Client: The target is ribosomal-protein-alanine N-acetyltransferase from Flavobacteriales.

Target sequence: MTEIRLEKYQSTDFEEYFSLVSDDEIMKYITGKGLNKDEAGKKFLSILRQSSVDAQLGYFKVFETSTNILLGDCKIVYNTHLERSLEIGYLLKKEFWQKGIGTLICAELIKGAREKFSDFKIIAIIDPENIPSRKLLEKFGFESYWKGIENDIPTEKLKMK

Starting nanobody: QVQLVETGGGLVQTGGSLRLSCKASGRDLSRYILGWFRQAPGKERDFVAKIGGTRGSTTYADSVKGRFTISRDNASNMVYLLMNNLKPEDTAVYYCAALLPIWRTYGPDDDWDYWGQGTQVTVSS

Backbone model:
């Protein structure tokens, strides 16, 4: 049985972060293309800052517990555009796609949100063509509430009832 | 090193027009969202307008819709803000900014990657 462990990013973790965001296929539904080191460096600083605002919120590395292999990362952060809401998301290395790991991550993030932030809405934001992510979110009771173009990117927003 | 340099600010009467320019150097910003922010004395910096690189989509703050127009020229690495029908409340330092859009999985992020030094716009009664 696959078991995962979440560890918040530290300032020394840039290379692990870069290994995810530099990959064109992983980033297909995000930026359309992997980030170079300068781009990733700028975003990593933002990630560290967002991770410092609350012990239970931020960006987390995802490890497989028994092997300590990095599977990807995930986030749960305040959403600044919808009151009293948290946004979740994740990235997985390509070799770990279609193995149920996204479901484990989503379940863990939702559990954490319900334990401390029970009155907050939980949202996710995806590319509308990312059908696997939509199906996963729908299994957890997320429903689409907005589609359009945001920041020049086709965007779908879903919220958990 | 990315640098954003604003020009075109100045003093203008109510109802007048100005065109701000921002030249980006140091890197190709064609994939970046380019935008304008402003900060009035004693207030926090406010969003004004942004324009996408890939699709050219535009977004405006409610307070400037219909009066301001953002545009860009990727060949020259320029972004512009045409400001018409100016009002005293438009008085502020205007900043150019650039953002690489990775927000879908990571959510909207108000931390823009690069900022200019700003240009003063003063609208007199």
């Amino acid at each position: 049985m696959t078991e995962i462990r979440l560890e918040k990013y530290q300032s020394t973790d840039f290379e692990e972060y870069f290994s995810l965001v530099s990959d064109d296929e992983i980033m297909k539904y995000i930026t359309g293309k992997g980030l170079n080191k300068d781009e990733a460096g700028k975003k990593f600083l933002s990630i560290l800052r967002q991770s410092s605002v609350d012990a239970q919120l931020g960006y987390f590395k995802v490890f497989e517990t028994s092997t300590n292999i990095l599977l990807g990362d995930c986030k749960i952060v305040y959403n600044t555009h919808l009151e009293r809401s948290l946004e979740i998301g994740y990235l997985l290395k390509k070799e770990f796609w279609q193995k149920g790991i996204g479901t484990l991550i989503c379940a863990e993030l939702i559990k954490g949100a319900r334990e401390k932030f029970s009155d907050f809405k939980i949202i996710a934001i995806i590319d509308p063509e990312n059908i696997p992510s939509r199906k996963l979110l729908e299994k957890f009771g997320f429903e689409s509430y907005w589609k359009g173009i945001e920041n020049d990117i086709p965007t779908e927003k879903l919220k958990m009832k | 090193q990315v640098q954003l340099v604003e020009t075109g600010g100045g003093l203008v009467q109510t109802g007048g027009s100005l065109r701000l320019s921002c030249k980006a150097s140091g890197r190709d910003l064609s994939r970046y969202i380019l935008g304008w922010f402003r900060q009035a004395p004693g207030k926090e910096r406010d969003f004004v307008a942004k324009i996408g690189g890939t699709r050219g989509s535009t977004t405006y703050a409610d307070s400037v819709k219909g009066r301001f127009t953002i545009s860009r020229d990727n060949a020259s690495n320029m972004v512009y803000l045409l400001m018409n029908n100016l009002k005293p409340e438009d008085t502020a330092v205007y900043y150019c900014a650039a953002l690489l859009p990775i927000w879908r999985t990571y959510g909207p992020d108000d931390d823009w990657d690069y900022w200019g030094q700003g240009t003063q716009v003063t609208v007199s009664s």

Consultant: Every structure and outcome here is a computed prediction, not a laboratory measurement.

Client: Numbering straight along each chain, the first candidate is Pro101Glu/Asp111Phe, in the binder's CDR3. Pro101 rests on target Ile153, while Asp111 hydrogen-bonds to target Ser46 and forms a salt bridge with Arg49. Would this pair improve our hit?

Consultant: No, it is a large predicted setback, so we keep the starting design. No reliable pose emerges. Putting a charge beside a hydrophobic residue and removing a salt bridge could both hurt, but this candidate cannot separate them.

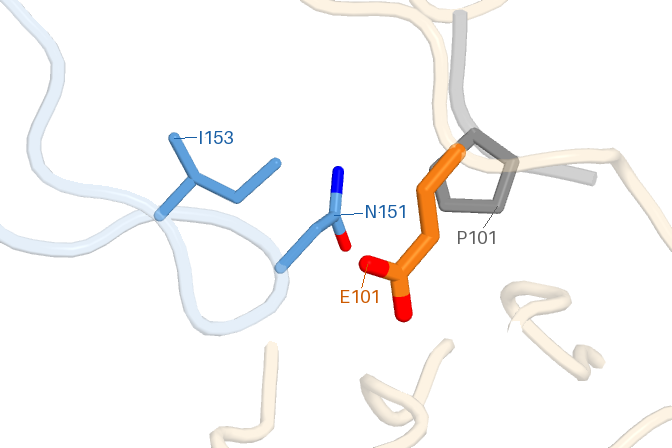
Pro101Glu is shown with the old side chain in gray, the new one in orange, and target Asn151 and Ile153 in blue. Throughout, dashed lines are the polar contacts of just the one model drawn; the discussion ignores those that don't recur across predictions.

Client: In CDR2, the backbone of Thr54 bonds to target Asp152. In CDR3, Ile102 lies against target Ile30, Thr31, Leu35 and Lys43. Does binding survive Thr54Ser/Ile102Val intact?

Consultant: Yes, it is predicted intact, though without a gain neither change is kept. Ser54 makes the same backbone bond, which needs no methyl group. The smaller Val102 retains only target Lys43, suggesting that the other packing matters little.

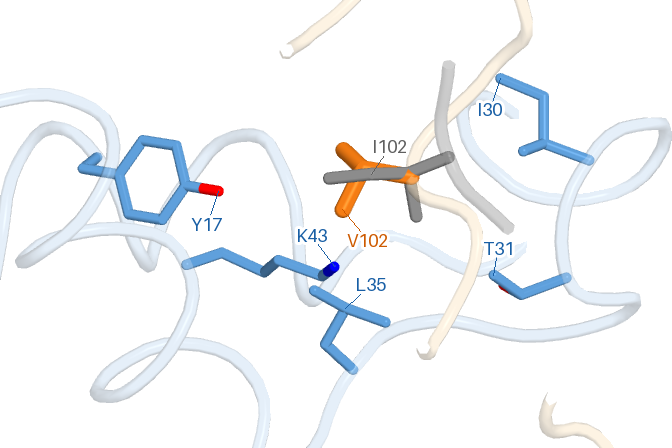
Ile102Val is shown with target Tyr17, Ile30, Thr31, Leu35 and Lys43.

Client: Thr105, in CDR3, has no steady contact with the target. Gain, loss or no change from Thr105Ser?

Consultant: No change in predicted binding, so threonine stays. Serine only grazes target Lys75 and Ile125, probably too lightly to matter in this design.

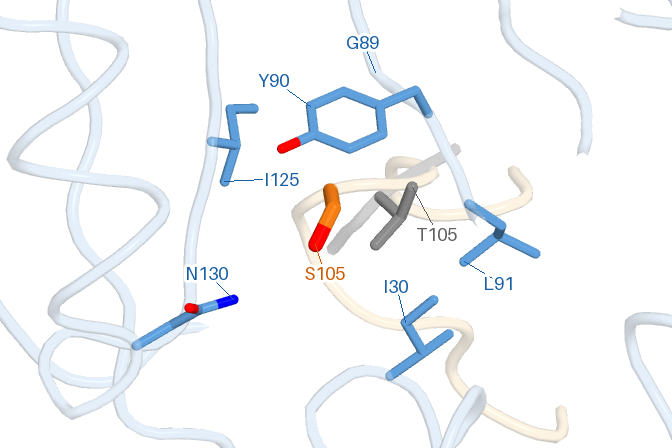
Thr105Ser is shown with target Ile30, Tyr90, Leu91 and Ile125.

Client: Leu100, also in CDR3, leans on target Glu39, and its backbone bonds to target Lys43. Would Leu100Asn make a stronger or a weaker candidate?

Consultant: Weaker, by the prediction, so we keep leucine. The pose is too uncertain to read contacts from. Asparagine is similar in size but polar, so leucine's nonpolar surface may be what counts.

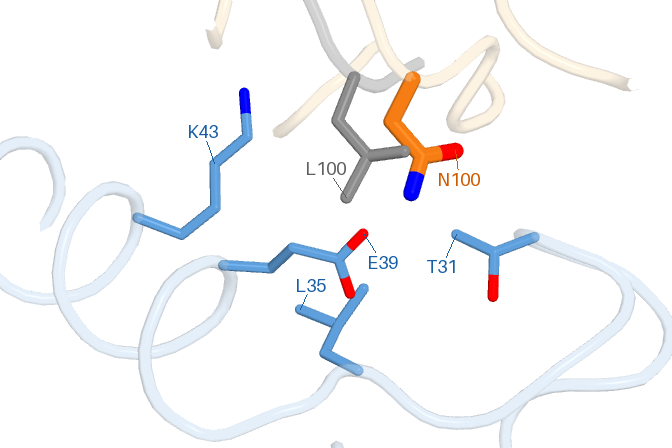
Leu100Asn is shown with target Thr31, Leu35, Glu39 and Lys43.

Client: Binder Arg104 brushes several target residues, including Tyr29, Ile125 and Ile126. Binder Asp113 forms a salt bridge with target Lys43 and meets Lys42 through packing and a backbone bond. Would switching to Arg104Gly/Asp113Trp, both in CDR3, improve our hit?

Consultant: Yes, a predicted improvement, and this becomes the best design so far. Trp113 keeps the backbone bond and lies across target Glu39, Lys42 and Lys43, whose carbon stretches can support an aromatic ring. Gly104 hardly touches the target, but its neighbor Trp103 now settles against target Tyr29 and Ile126, perhaps using room the arginine vacates. Binder Leu100 loses its earlier contacts. The new packing plausibly outweighs the losses, though neither change can take the credit alone.

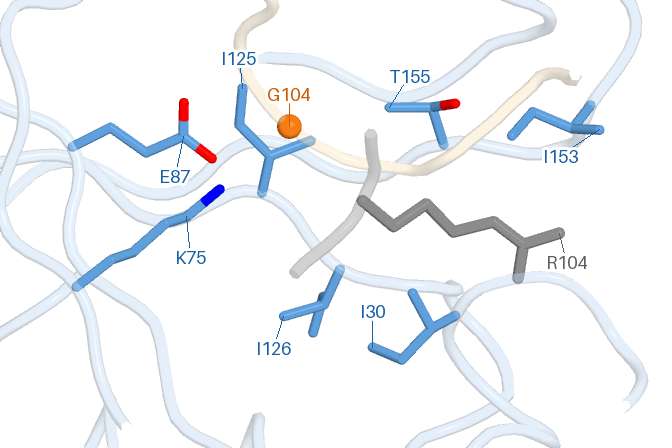
Arg104Gly is shown with target Ile30, Lys75, Glu87, Ile125 and Ile126.

Client: Binder Pro101 now sits against target Asn151 and Ile153. Does binding survive Pro101Asp intact?

Consultant: No, predicted binding weakens sharply, with no dependable pose, and proline stays. Both candidates with an acid here fare badly, and this one isolates the position. Proline may brace the loop, while a carboxylate probably suits neither the target's hydrophobic Ile153 nor its nearby Asp152.

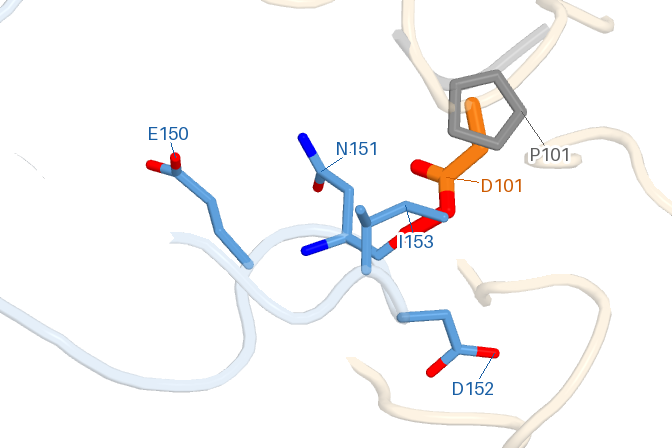
Pro101Asp is shown with target Glu150, Asn151, Asp152 and Ile153.

Client: Gly56, in CDR2, bonds through its backbone to target Asp152. Gain, loss or no change from Gly56Lys?

Consultant: No change is predicted, so glycine stays. Lysine preserves the backbone bond but adds no salt bridge to that aspartate, which may be why its charge earns nothing. Elsewhere, binder Arg27 replaces Arg31 as the partner of target Glu39.

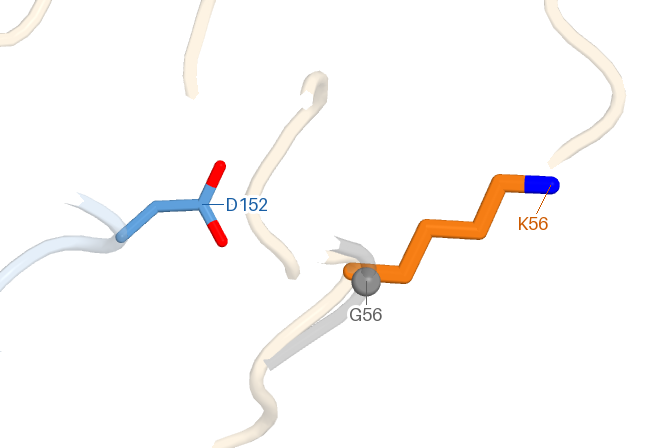
Gly56Lys is shown with target Asp152.

Client: Binder Gly53 also makes a backbone bond to target Asp152. Would Gly53Ser be stronger or weaker?

Consultant: Weaker, it seems from the prediction, and it is set aside. That bond survives, but binder Arg55 loses its hydrogen bond to the backbone of target Asp152 and its contact with Pro154, while binder Ser57 stops packing against Asp152. Even a small side chain here may distort the loop.

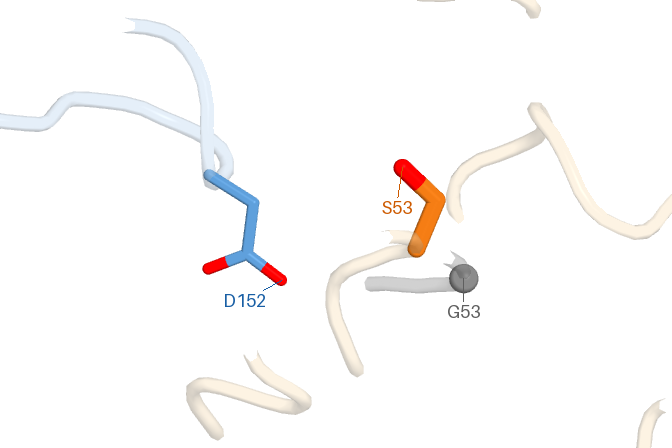
Gly53Ser is shown with target Asp152.

Client: Pro108, in CDR3, makes no lasting target contact. Would trading the best design so far for Pro108Asp improve our hit?

Consultant: No, it is predicted to be a lateral move, and we keep proline. Asp108 gains a salt bridge to target Arg49, while binder Arg31 loses its own to target Glu39. These may cancel, and exposed salt bridges often add little anyway.

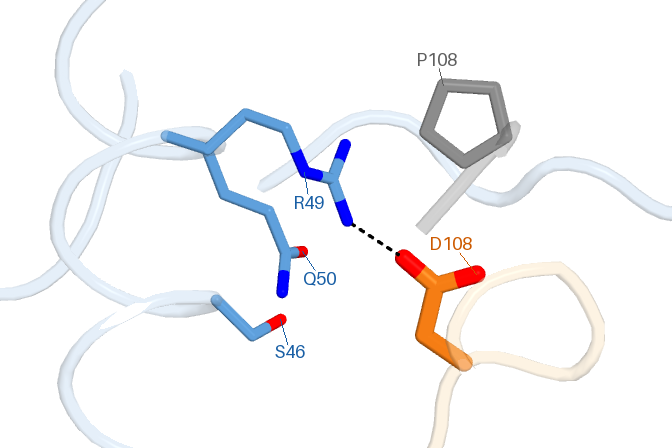
Pro108Asp is shown with target Ser46, Arg49 and Gln50, with the old binder laid onto the new pose.

Client: Ile33, in CDR1, touches target Asn151. Does binding survive Ile33Leu intact?

Consultant: Yes, and it is predicted to improve, making this the best design so far. Leucine touches the same asparagine, and binder Arg31 loses its salt bridge to target Glu39, so the contacts do not explain the gain. The different branching may simply fit better.

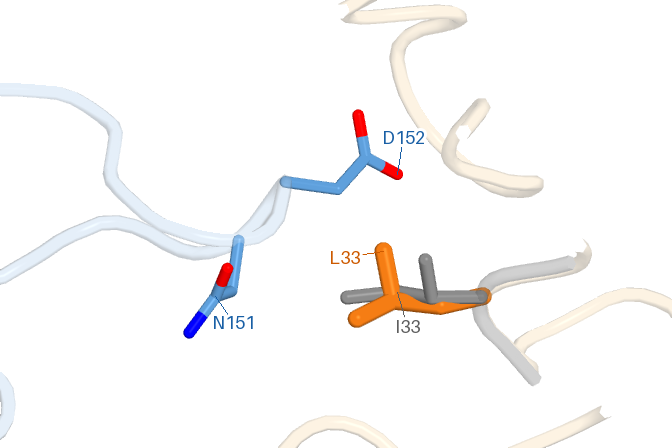
Ile33Leu is shown with target Asn151 and Asp152.

Client: Lys50, in CDR2, hydrogen-bonds to target Asn151. Gain, loss or no change from Lys50Arg?

Consultant: No change in the prediction, so lysine stays. Arginine bonds to the same residue, and either long hydrogen-bond donor appears to serve.

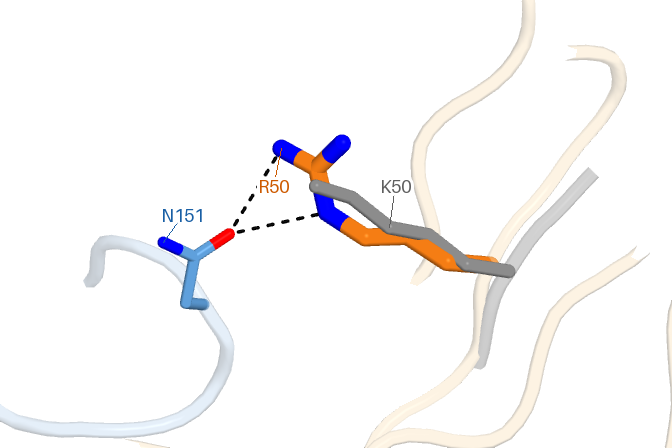
Lys50Arg is shown with target Asn151.

Client: Arg55, in CDR2, lies along target Ile149, Asp152 and Pro154, bonding to Asp152 through both its backbone and its side chain. Would Arg55Asp be stronger or weaker?

Consultant: Far weaker, according to the prediction, so arginine stays. No trustworthy pose remains. Aspartate is probably too short to reproduce that packing, and it would bring a negative charge up to the target's own aspartate.

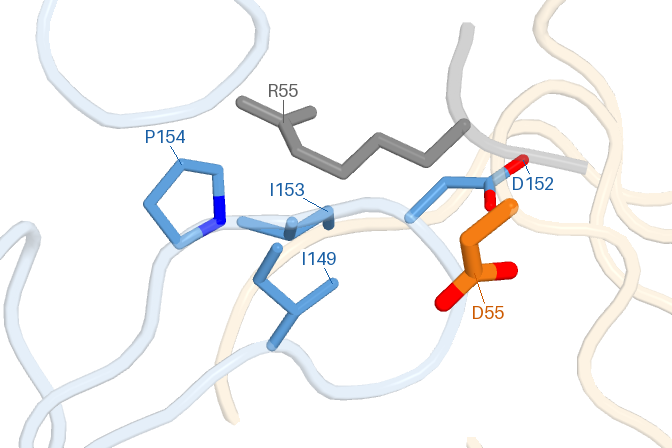
Arg55Asp is shown with target Ile149, Asp152, Ile153 and Pro154.

Client: Arg27, in CDR1, only skims target Asn36 and Glu39, while binder Asp111 still holds target Ser46 and Arg49. Would moving to Arg27Leu/Asp111Ser improve our hit?

Consultant: No, it is a predicted setback, and neither change is kept. Neither new residue holds a target contact. Binder Gly56 and Ser57 also lose their backbone bonds to target Asp152, and binder Trp113 its packing against target Lys42, although binder Arg31 regains its salt bridge. Losing the acid at 111 is a plausible cause, but the changes are not tested separately.

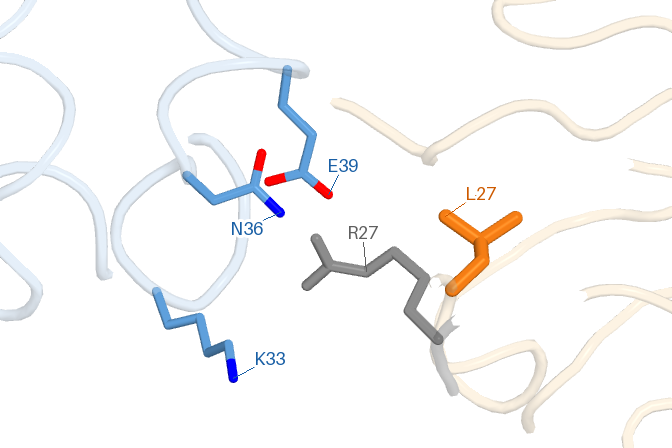
Arg27Leu is shown with target Lys33, Asn36 and Glu39.

Client: Tyr32, in CDR1, hydrogen-bonds to target Glu39. Does binding survive Tyr32Asp intact?

Consultant: No, it is predicted to weaken, so tyrosine stays. Asp32 finds no stable partner, and new contacts from binder Arg27 and Thr105 do not make up for it. The target's glutamate likely prefers a long hydrogen-bond donor to a short side chain of like charge.

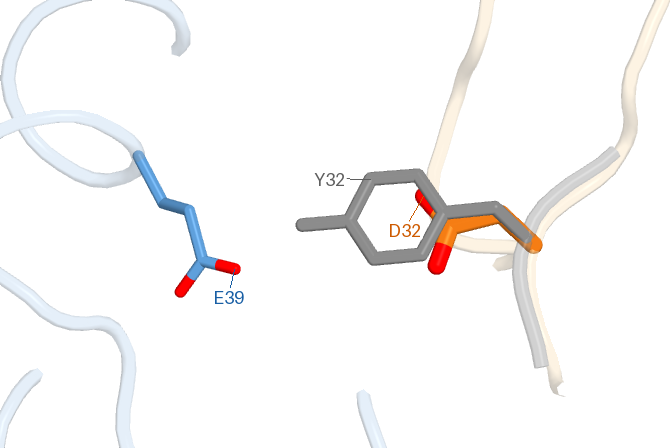
Tyr32Asp is shown with target Glu39.

Client: Binder Ile102 now rests against target Thr31 and Lys43. Gain, loss or no change from Ile102Val alone?

Consultant: No change is predicted, and isoleucine stays. Valine keeps only target Thr31. As in the earlier paired candidate, a smaller branched hydrophobic residue seems sufficient.

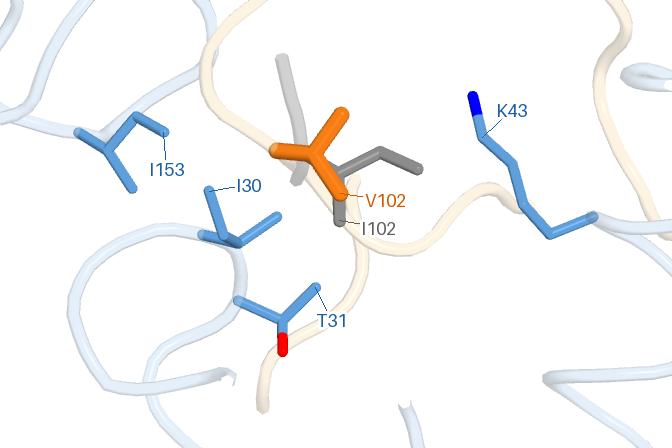
Ile102Val is shown with target Ile30, Thr31, Lys43 and Ile153.

Client: Binder Asp111 has its hydrogen bond to target Ser46 and its salt bridge to Arg49. Would Asp111Glu be stronger or weaker?

Consultant: Neither; it is modelled as equivalent, so aspartate stays. Glutamate keeps both interactions, suggesting that this site accepts either length of acid.

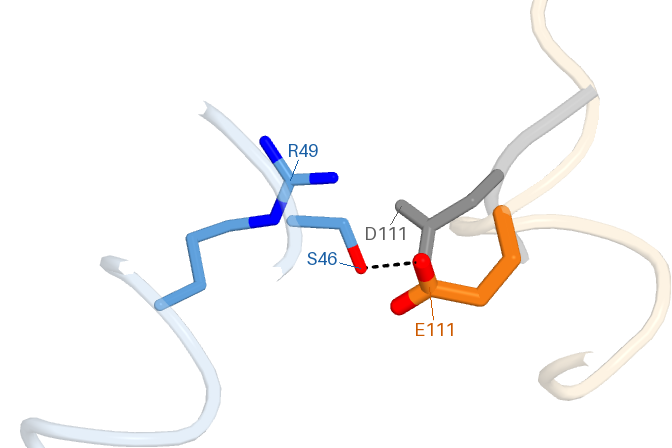
Asp111Glu is shown with target Ser46 and Arg49.

Client: In the best design so far, binder Thr105 sits against target Glu87. Would adopting Thr105Ser here improve our hit?

Consultant: Yes, a predicted improvement, and it is carried forward. Ser105 hydrogen-bonds to target Asn79 and Glu87 and adds a backbone bond to Glu87, while binder Arg27 gains packing against target Glu39. The same change is neutral in the starting design. The changes kept since may have repositioned the loop, so that dropping the methyl group now lets the hydroxyl reach polar partners.

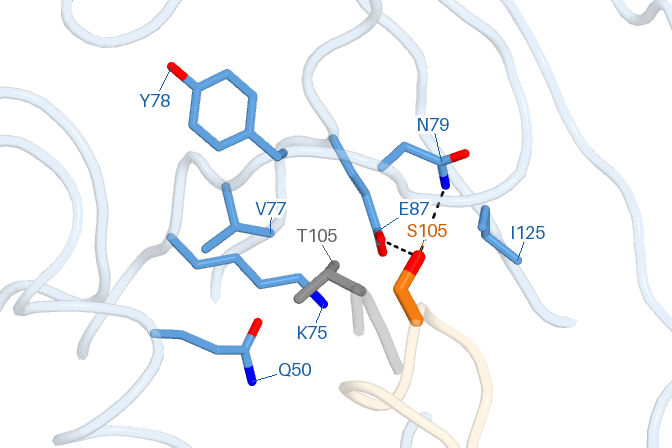
Thr105Ser is shown with target Lys75, Asn79, Glu87 and Ile125.

Client: Which design comes out best overall?

Consultant: The one carrying Ile33Leu/Arg104Gly/Thr105Ser/Asp113Trp. It is predicted to bind far better than the starting nanobody, with moderate confidence in the modelled interface.

Its sequence is: QVQLVETGGGLVQTGGSLRLSCKASGRDLSRYLLGWFRQAPGKERDFVAKIGGTRGSTTYADSVKGRFTISRDNASNMVYLLMNNLKPEDTAVYYCAALLPIWGSYGPDDDWWYWGQGTQVTVSS

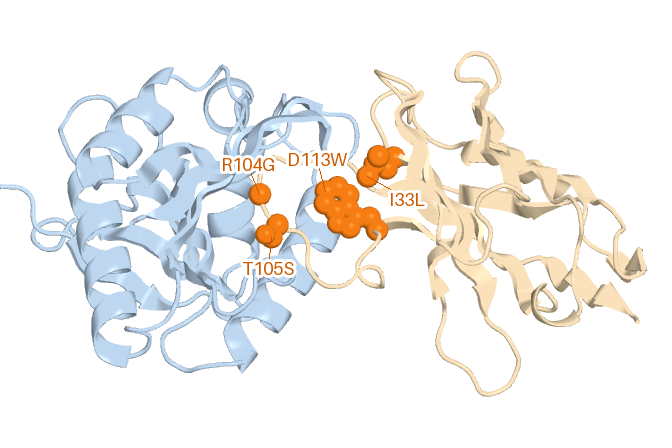
The whole final complex is shown with the target in pale blue, the binder in pale orange, and side chains that differ from the start as orange spheres.

Client: What does this target want from a binder?

Consultant: The predictions favor a CDR2 that wraps target Asp152 in backbone hydrogen bonds, with glycine at binder position 53 and arginine at 55. Beside it, target Asn151 is best served by leucine at 33 and a long donor, lysine or arginine, at 50. Target Glu39 suits a donor such as binder Tyr32.

In CDR3, they favor nonpolar Leu100 and Pro101, isoleucine or valine at 102, and Trp103 nestled among target Tyr29, Ile30, Ile126 and Ile153. Binder Gly104 and Trp113 are favored as a pair, and in the improved design serine at 105 reaches target Asn79 and Glu87. Either acid at binder position 111 can face target Arg49.

They argue against acids at binder positions 32, 55 and 101, serine at 53, asparagine at 100 and, less certainly, removing the acid at 111. Extra charge at 56 or 108 brings no predicted benefit. Above all, they favor keeping the grip on target Asp152 while improving the packing and hydrogen bonding of the other loops.